# Shaping a nanobody against an actinomycete ABM domain protein

A tryptophan on one of the target's helices is the landmark of this site, which also takes in a histidine, a pair of glutamates, a proline-bearing loop and a phenylalanine-bearing strand. The target is an ABM domain-containing protein from Actinomycetes, and the binder is a 112-residue nanobody. All structures and binding effects here are computed, not measured.

Target sequence: MSTERHIAIAQYRVKAGGEEKFKDVLRQHSATLRALGLITERPVEVFLGTERKLEGPFFVEIFEWAGGEEAVGLAHTHPQVTALWETIGELCEPRGGKPMFEFVGVAPLSLS

Starting nanobody: EVQLVESGGGLVQAGGSLRLSCVASGITISGRIFAWYRQPPGNERDWVATILGRRTFYADSVKGRFTVSRDNAKNTLYLQMNSLEPEDTATYYCWDYLRNIWGQGTLVTVSS

In silico complex, binder last:
Amino acid sequence: MSTERHIAIAQYRVKAGGEEKFKDVLRQHSATLRALGLITERPVEVFLGTERKLEGPFFVEIFEWAGGEEAVGLAHTHPQVTALWETIGELCEPRGGKPMFEFVGVAPLSLS
Amino acid sequence: EVQLVESGGGLVQAGGSLRLSCVASGITISGRIFAWYRQPPGNERDWVATILGRRTFYADSVKGRFTVSRDNAKNTLYLQMNSLEPEDTATYYCWDYLRNIWGQGTLVTVSS
Repeated sequence: MSTERHIAIAQYRVKAGGEEKFKDVLRQHSATLRALGLITERPVEVFLGTERKLEGPFFVEIFEWAGGEEAVGLAHTHPQVTALWETIGELCEPRGGKPMFEFVGVAPLSLS
Repeated sequence: EVQLVESGGGLVQAGGSLRLSCVASGITISGRIFAWYRQPPGNERDWVATILGRRTFYADSVKGRFTVSRDNAKNTLYLQMNSLEPEDTATYYCWDYLRNIWGQGTLVTVSS
């Protein structure tokens, strides 16, 4: 059970005007996680989105942690990763009572 | 195995102060992303504050009145709440952002 798949759905509330810089930092984020072996070979997906009743740039990043909770723990303590998350936080803003960014963990569910 | 335990809640008069503590076990808090949420009676959990490395972020409703901090030696997060208002009455939770782990909560009641 400790090898359950961990897909992260990261949600970012980006400050208006900072979209291009944010995309560059996000590219560094996925490249860094991959170089450190913290994510699987699942393609990292990035989306532009909207939130009901909220205005402003909203980005979604989807990736899979390699090794589940162990990879999450290592990312938390790795200086390169935490520095990137600090930069991401500065490019983002709280919106509608929600924090500047959130990571939601999901696992595949079979409906067949 | 990983636990977050909040304490420091209680009854306080409007205009007063409280400091909440969140003691972590099974993980170290250094470098990790943690948040405080609150759930007013009969309402949903609302984001209050996030600590990310050396940076802190606050909901508009508490900015200037609340301060989040951490003491790595004690493996403890704090929420200093000043100038409390009746609208701050809620159960306060600390939350490990990436592992999606919540504490049990501590009740704060602010009377007029």

Numbering runs sequentially along each chain, not by an antibody scheme. Initially, binder Ile33 and Leu52 touch target Trp85 and Phe101, while binder Leu98 meets target Val72, His76, Trp85 and Phe103. Binder Trp47, Thr50 and Phe57 cover the target loop from Pro94 to Met100. Each trial swaps binder residues in the best design so far, the template, which changes only when bettered.

## Arg55Ser/Tyr97His

With Arg55Ser/Tyr97His, the binder is predicted to hold the target about as firmly as before. In CDR2, Ser55 trades a salt bridge to target Glu90 for a hydrogen bond to Glu86. In CDR3, His97 bonds to the backbone of target Phe103 instead of Phe101. These polar exchanges may roughly cancel.

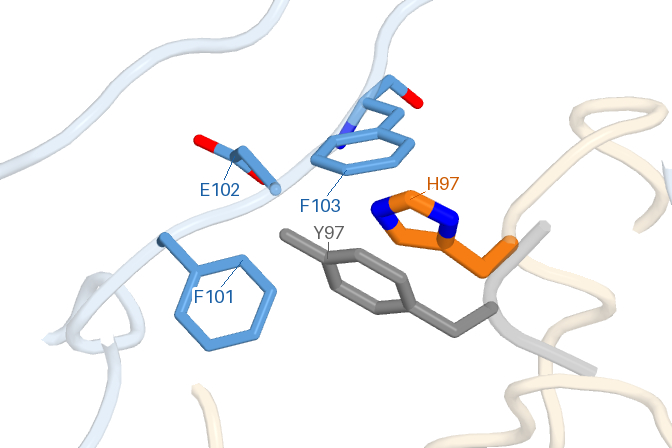
Tyr97His beside target Phe101, Glu102 and Phe103, with the old side chain gray, the new one orange and target residues blue. Throughout, dashed lines are the polar contacts of just the one model drawn; a bond that most other predictions lack is treated as absent in the text.

## Leu52Val/Arg55Glu

Leu52Val/Arg55Glu behaves in the model as a compromised binder, with no reliable pose. Valine shortens the CDR2 side chain that reached target Trp85, Glu86 and Phe101, and glutamate brings negative charge near target Glu86 and Glu90. Either could be responsible.

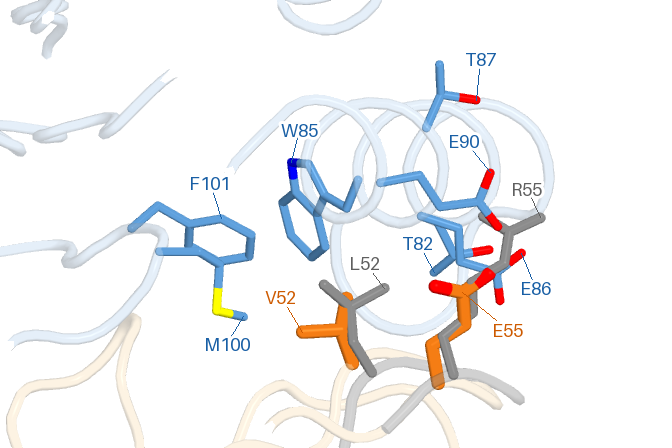
Leu52Val/Arg55Glu near target Trp85, Glu86, Glu90 and Phe101.

## Gly31Ser/Arg32Ala

Gly31Ser/Arg32Ala is predicted to enhance affinity, and becomes the template. In CDR1, Ala32 still rests on target His76 but lacks arginine's hydrogen bond, while Ser31 only grazes the surface. The contacts don't explain the gain, though a long, flexible arginine may cost more to immobilize than it repays.

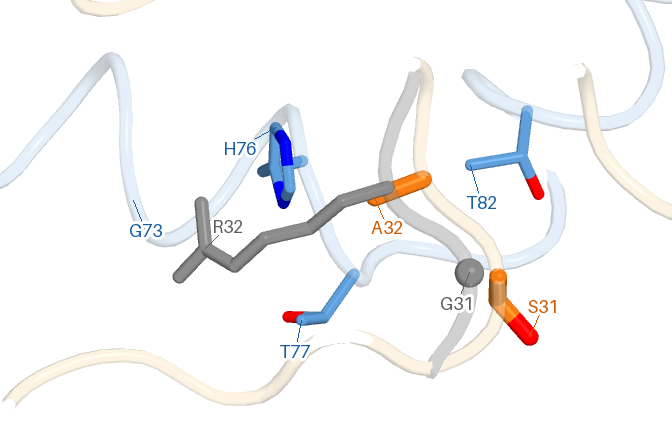
Gly31Ser/Arg32Ala beside target His76, Thr77 and Thr82.

## Leu52His

For Leu52His, the predicted verdict is strongly unfavorable, and the binder finds no dependable placement. Leucine lay against target Trp85, Glu86 and Phe101. A rigid, polar imidazole probably suits that largely aromatic patch poorly in both shape and chemistry.

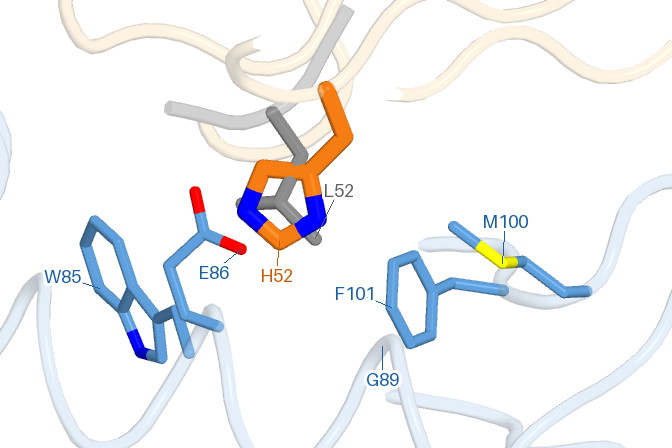
Leu52His among target Trp85, Glu86 and Phe101.

## Arg55Lys/Tyr58Gly

With Arg55Lys/Tyr58Gly, the modelled grip is about as firm as the template's. Lys55 keeps the salt bridge to target Glu90 and also touches Glu86. Tyr58 only brushed target Pro94, so its ring presumably had little to contribute.

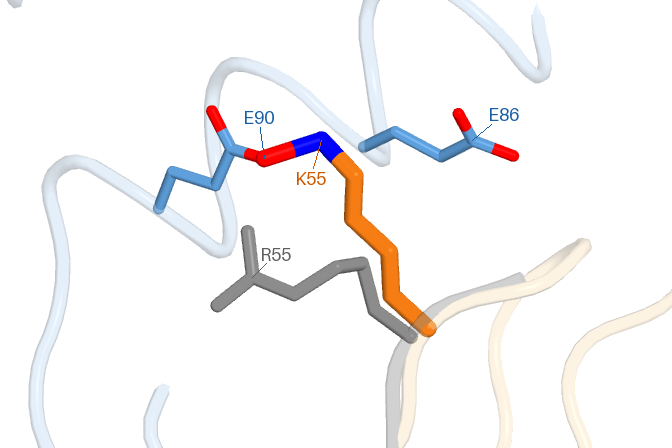
Arg55Lys beside target Glu86 and Glu90.

## Arg54Lys

Arg54Lys behaves as the template's equivalent in the prediction. Both side chains are positive, and at this CDR2 position both make only glancing contact with target Glu86.

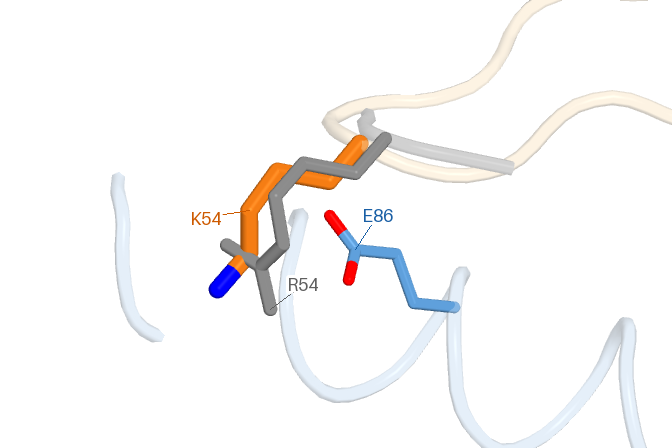
Arg54Lys near target Glu86.

## Ala32Leu/Leu52Tyr

Ala32Leu/Leu52Tyr is predicted to reduce affinity sharply, leaving no trustworthy pose. It adds bulk both beside target His76 and against target Trp85 and Phe101. Crowding by tyrosine would fit the earlier histidine result, but Leu32 may share the blame.

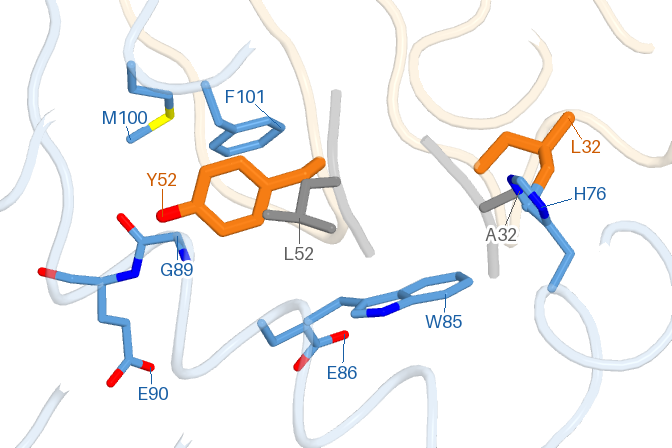
Ala32Leu/Leu52Tyr near target His76, Trp85, Glu86 and Phe101.

## Ser31Asn/Arg55Leu

For Ser31Asn/Arg55Leu, the computed verdict is favorable, and the pair enters the template. Leu55 gives up the salt bridge and lies across target Glu86, Gly89 and Glu90. Asn31 settles against target Thr82, and binder Phe57 gains target Pro94. Gly89 has no side chain, so leucine may be covering an open patch of helix, though either swap could supply the gain.

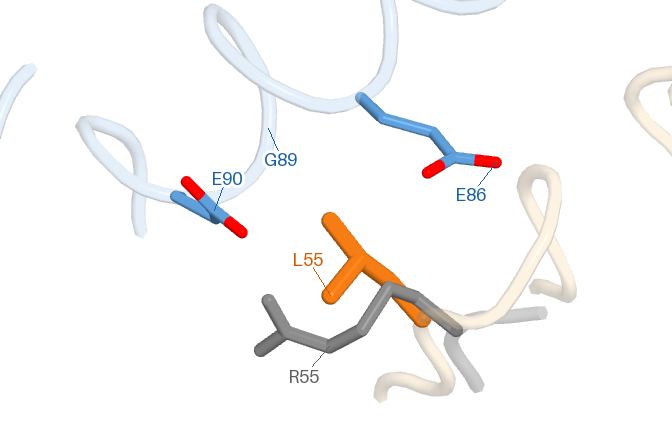
Arg55Leu over target Glu86, Gly89 and Glu90.

## Arg54Lys with Leu55 in place

With Arg54Lys, the new template is predicted to hold the target just as firmly. By now Arg54 makes both a salt bridge and a backbone hydrogen bond to target Glu86. Lysine keeps only the latter, while binder Tyr97 gains bonds to the target strand. The salt bridge appears dispensable.

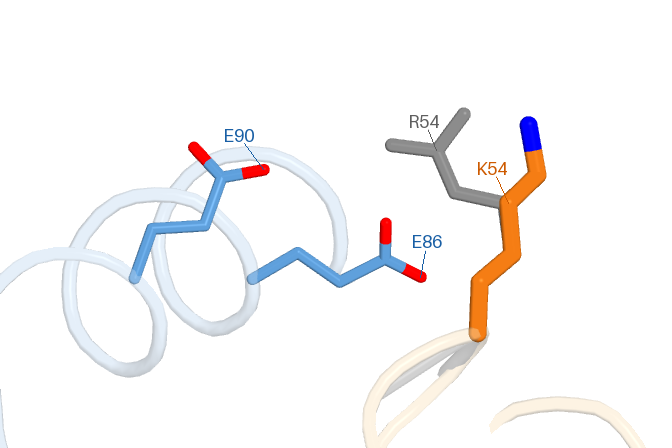
Arg54Lys beside target Glu86 and Glu90.

## Leu55Met/Phe57Tyr

Leu55Met/Phe57Tyr behaves as a weaker binder in the model. Both CDR2 residues keep their partners, and Tyr57 adds a hydrogen bond to the backbone of target Gly89. However, binder Arg54 loses its backbone bond to target Glu86. The loop may sit less comfortably, but the contacts offer no clear cause.

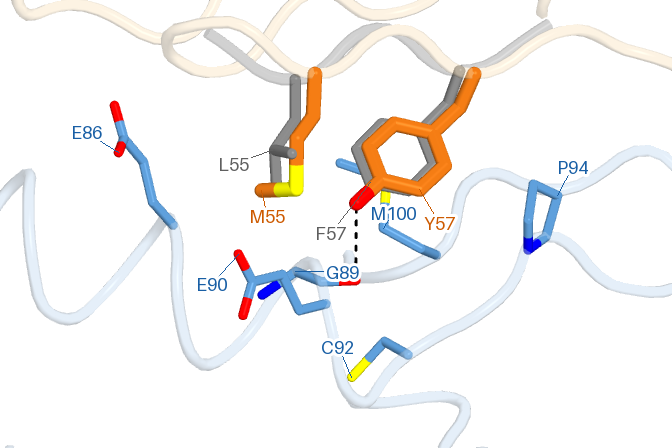
Leu55Met/Phe57Tyr near target Glu86, Gly89, Glu90, Pro94 and Met100.

## Asn31Gly/Phe57Trp

Asn31Gly/Phe57Trp is predicted to preserve affinity. Trp57 covers target Gly89, Pro94 and Met100 as phenylalanine did, while Gly31 largely lets go of target Thr82. The Arg54 backbone bond disappears here too, so its loss alone is unlikely to explain the previous result.

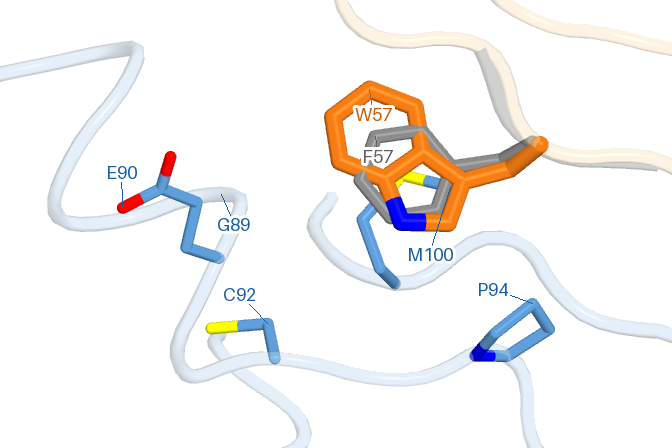
Phe57Trp against target Gly89, Pro94 and Met100.

## Ile33Lys

For Ile33Lys, the predicted verdict is unfavorable. In CDR1, isoleucine touched target Trp85 and Phe101 and made a backbone hydrogen bond to His76. Lysine loses these contacts and bonds to the Phe101 backbone, a bond that binder Tyr97 gives up. A charged group is probably a poor substitute for hydrocarbon between these rings.

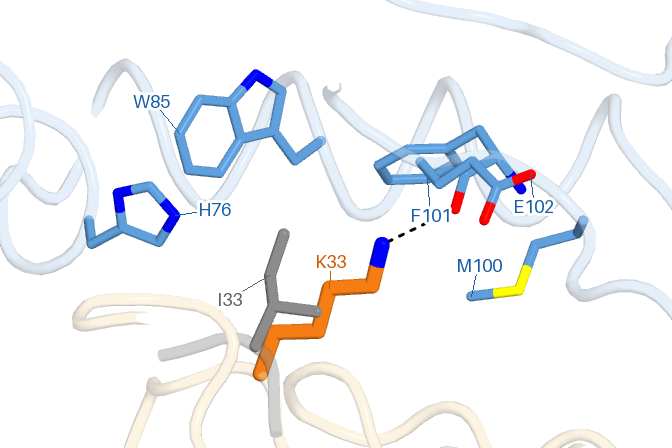
Ile33Lys among target His76, Trp85 and Phe101.

## Ile33Met/Asp96Glu

With Ile33Met/Asp96Glu, the binder is expected to hold the target more firmly, and this becomes the template. Met33 touches target Phe101, without isoleucine's contacts to Trp85 and His76. Glu96 in CDR3 only skims target His76, as aspartate did. Methionine keeps position 33 nonpolar, but the contacts neither explain the gain nor assign it to one swap.

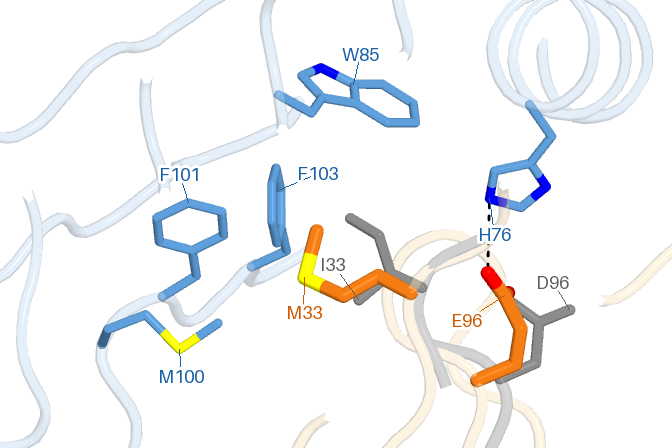
Ile33Met/Asp96Glu near target His76, Trp85, Phe101 and Phe103.

## Asn100Leu

Asn100Leu behaves as an improved binder in the prediction and is carried forward. This CDR3 asparagine had no lasting contact, whereas leucine lies on target Phe103 and Val104. Binder Trp47 also gains target Met100, although contacts with His76 and Val72 slip elsewhere. Covering more of the hydrophobic strand is the likely benefit.

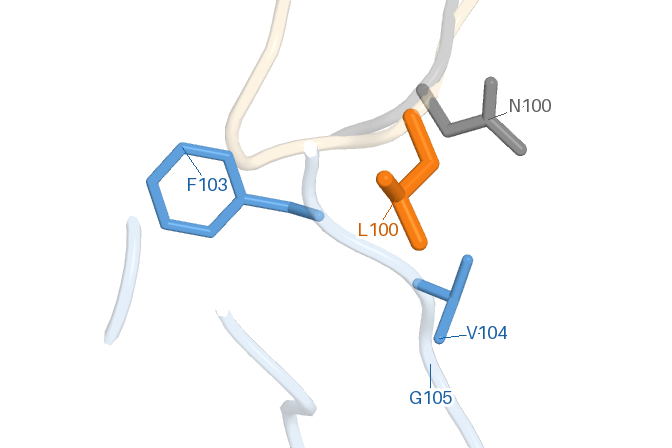
Asn100Leu beside target Phe103, Val104 and Gly105.

## Asn31Ser/Leu98Tyr

Asn31Ser/Leu98Tyr is predicted to reduce affinity. Ser31 bonds to the backbone of target His76, and Tyr98 adds target Val72 to leucine's partners, His76, Trp85 and Phe103. But binder Met33, which in this template reaches target Trp85, loses that contact, and binder Trp47 loses target Met100. The larger ring may be displacing its neighbors, though it is not tested alone.

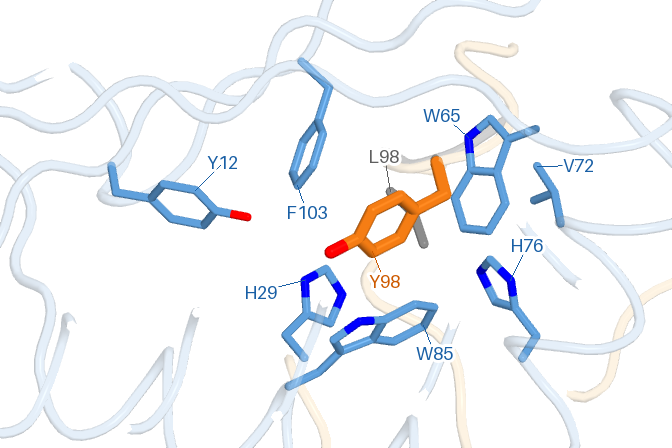
Leu98Tyr among target Trp65, Val72, His76, Trp85 and Phe103.

## Asn31Leu/Tyr97Asn

For Asn31Leu/Tyr97Asn, the computed verdict is unfavorable. Leu31 leans on target Thr82, but Asn97 gives up tyrosine's packing on target Phe101 and Phe103, and binder Leu100 also leaves Phe103. Thinner coverage of the strand may outweigh the new contacts that form at target His76.

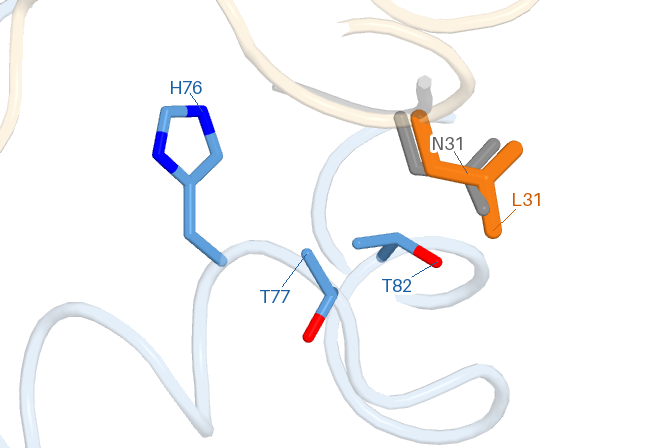
Asn31Leu near target His76, Thr77 and Thr82.

## Arg54Lys/Leu98Met

With Arg54Lys/Leu98Met, the modelled hold is about as firm as before. Lys54 again keeps only the backbone bond to target Glu86. Met98 retains target His76, Trp85 and Phe103 and reaches Trp65, suggesting that a flexible nonpolar chain can stand in for leucine.

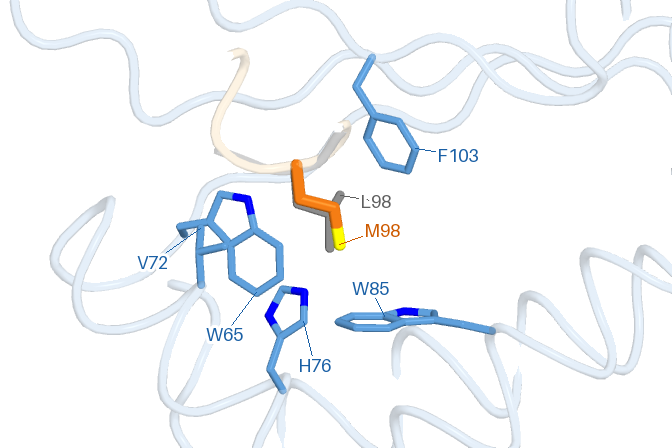
Leu98Met among target Trp65, His76, Trp85 and Phe103.

## Arg54Leu/Tyr97Val

Arg54Leu/Tyr97Val behaves as the template's equal in the model. Leu54 abandons target Glu86, and Val97 loses target Phe101 but stays on Phe103. Histidine at 97 also touched Phe103, whereas asparagine hardly did, so that contact may matter more than having a ring.

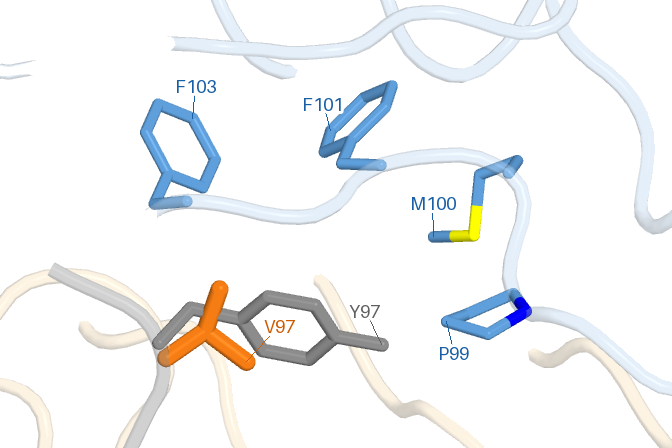
Tyr97Val beside target Phe101 and Phe103.

## Ser30Arg/Arg54Lys

Ser30Arg/Arg54Lys is predicted to preserve affinity. Neither serine nor arginine at this CDR1 position engages the target steadily, and Lys54 once more drops the salt bridge to target Glu86 at no evident cost.

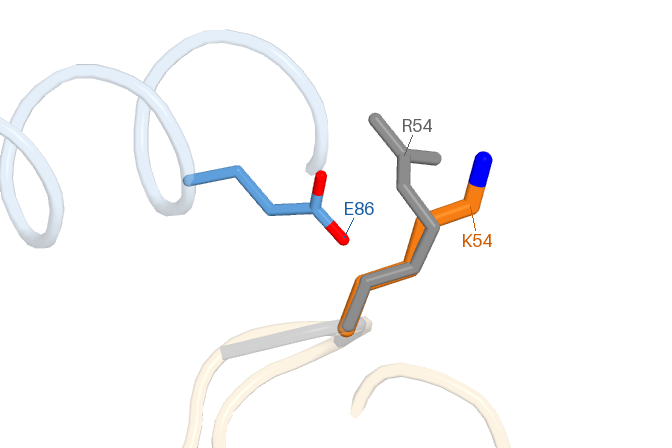
Arg54Lys next to target Glu86.

## What this target wants from a binder

The best design is the template completed by Asn100Leu. It carries Gly31Asn/Arg32Ala/Ile33Met/Arg55Leu/Asp96Glu/Asn100Leu, has a confidently modelled interface, and is predicted to bind far better than the start.

Final nanobody: EVQLVESGGGLVQAGGSLRLSCVASGITISNAMFAWYRQPPGNERDWVATILGRLTFYADSVKGRFTVSRDNAKNTLYLQMNSLEPEDTATYYCWEYLRLIWGQGTLVTVSS

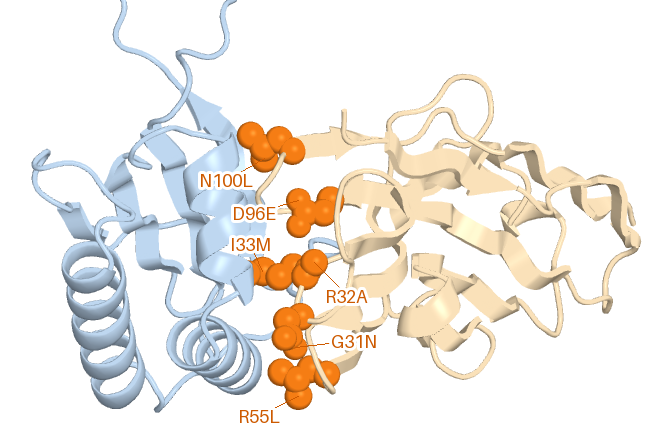
The final complex, with the target pale blue, the binder pale orange and side chains that differ from the start shown as orange spheres.

The predictions favor nonpolar coverage of target Trp85, Phe101 and Phe103. Binder position 52 looks least forgiving, since every variant lacking its leucine loses a reliable pose. Position 33 suits methionine or isoleucine, and 98 suits leucine or methionine. Along the target strand, the models favor a residue at 97 that reaches Phe103 and a leucine at 100 that extends to Val104, the one gain traced to a single swap.

Toward the target loop, the preferred design keeps binder Trp47, Thr50 and Phe57, with tryptophan tolerated at 57. It places leucine at 55 over target Gly89 and a small alanine at 32, though both arrive in paired swaps. Binder positions 30, 54 and 58 appear permissive, and salt bridges to the target's glutamates seem optional.

The predictions argue most directly against histidine at 52 and lysine at 33. Valine or tyrosine at 52, leucine at 32, glutamate or methionine at 55, tyrosine at 57 or 98, and asparagine at 97 are also suspect, but only on the evidence of paired swaps. An added hydrogen bond is no assurance of better predicted binding, especially when nonpolar contact with the target's aromatic rings is lost.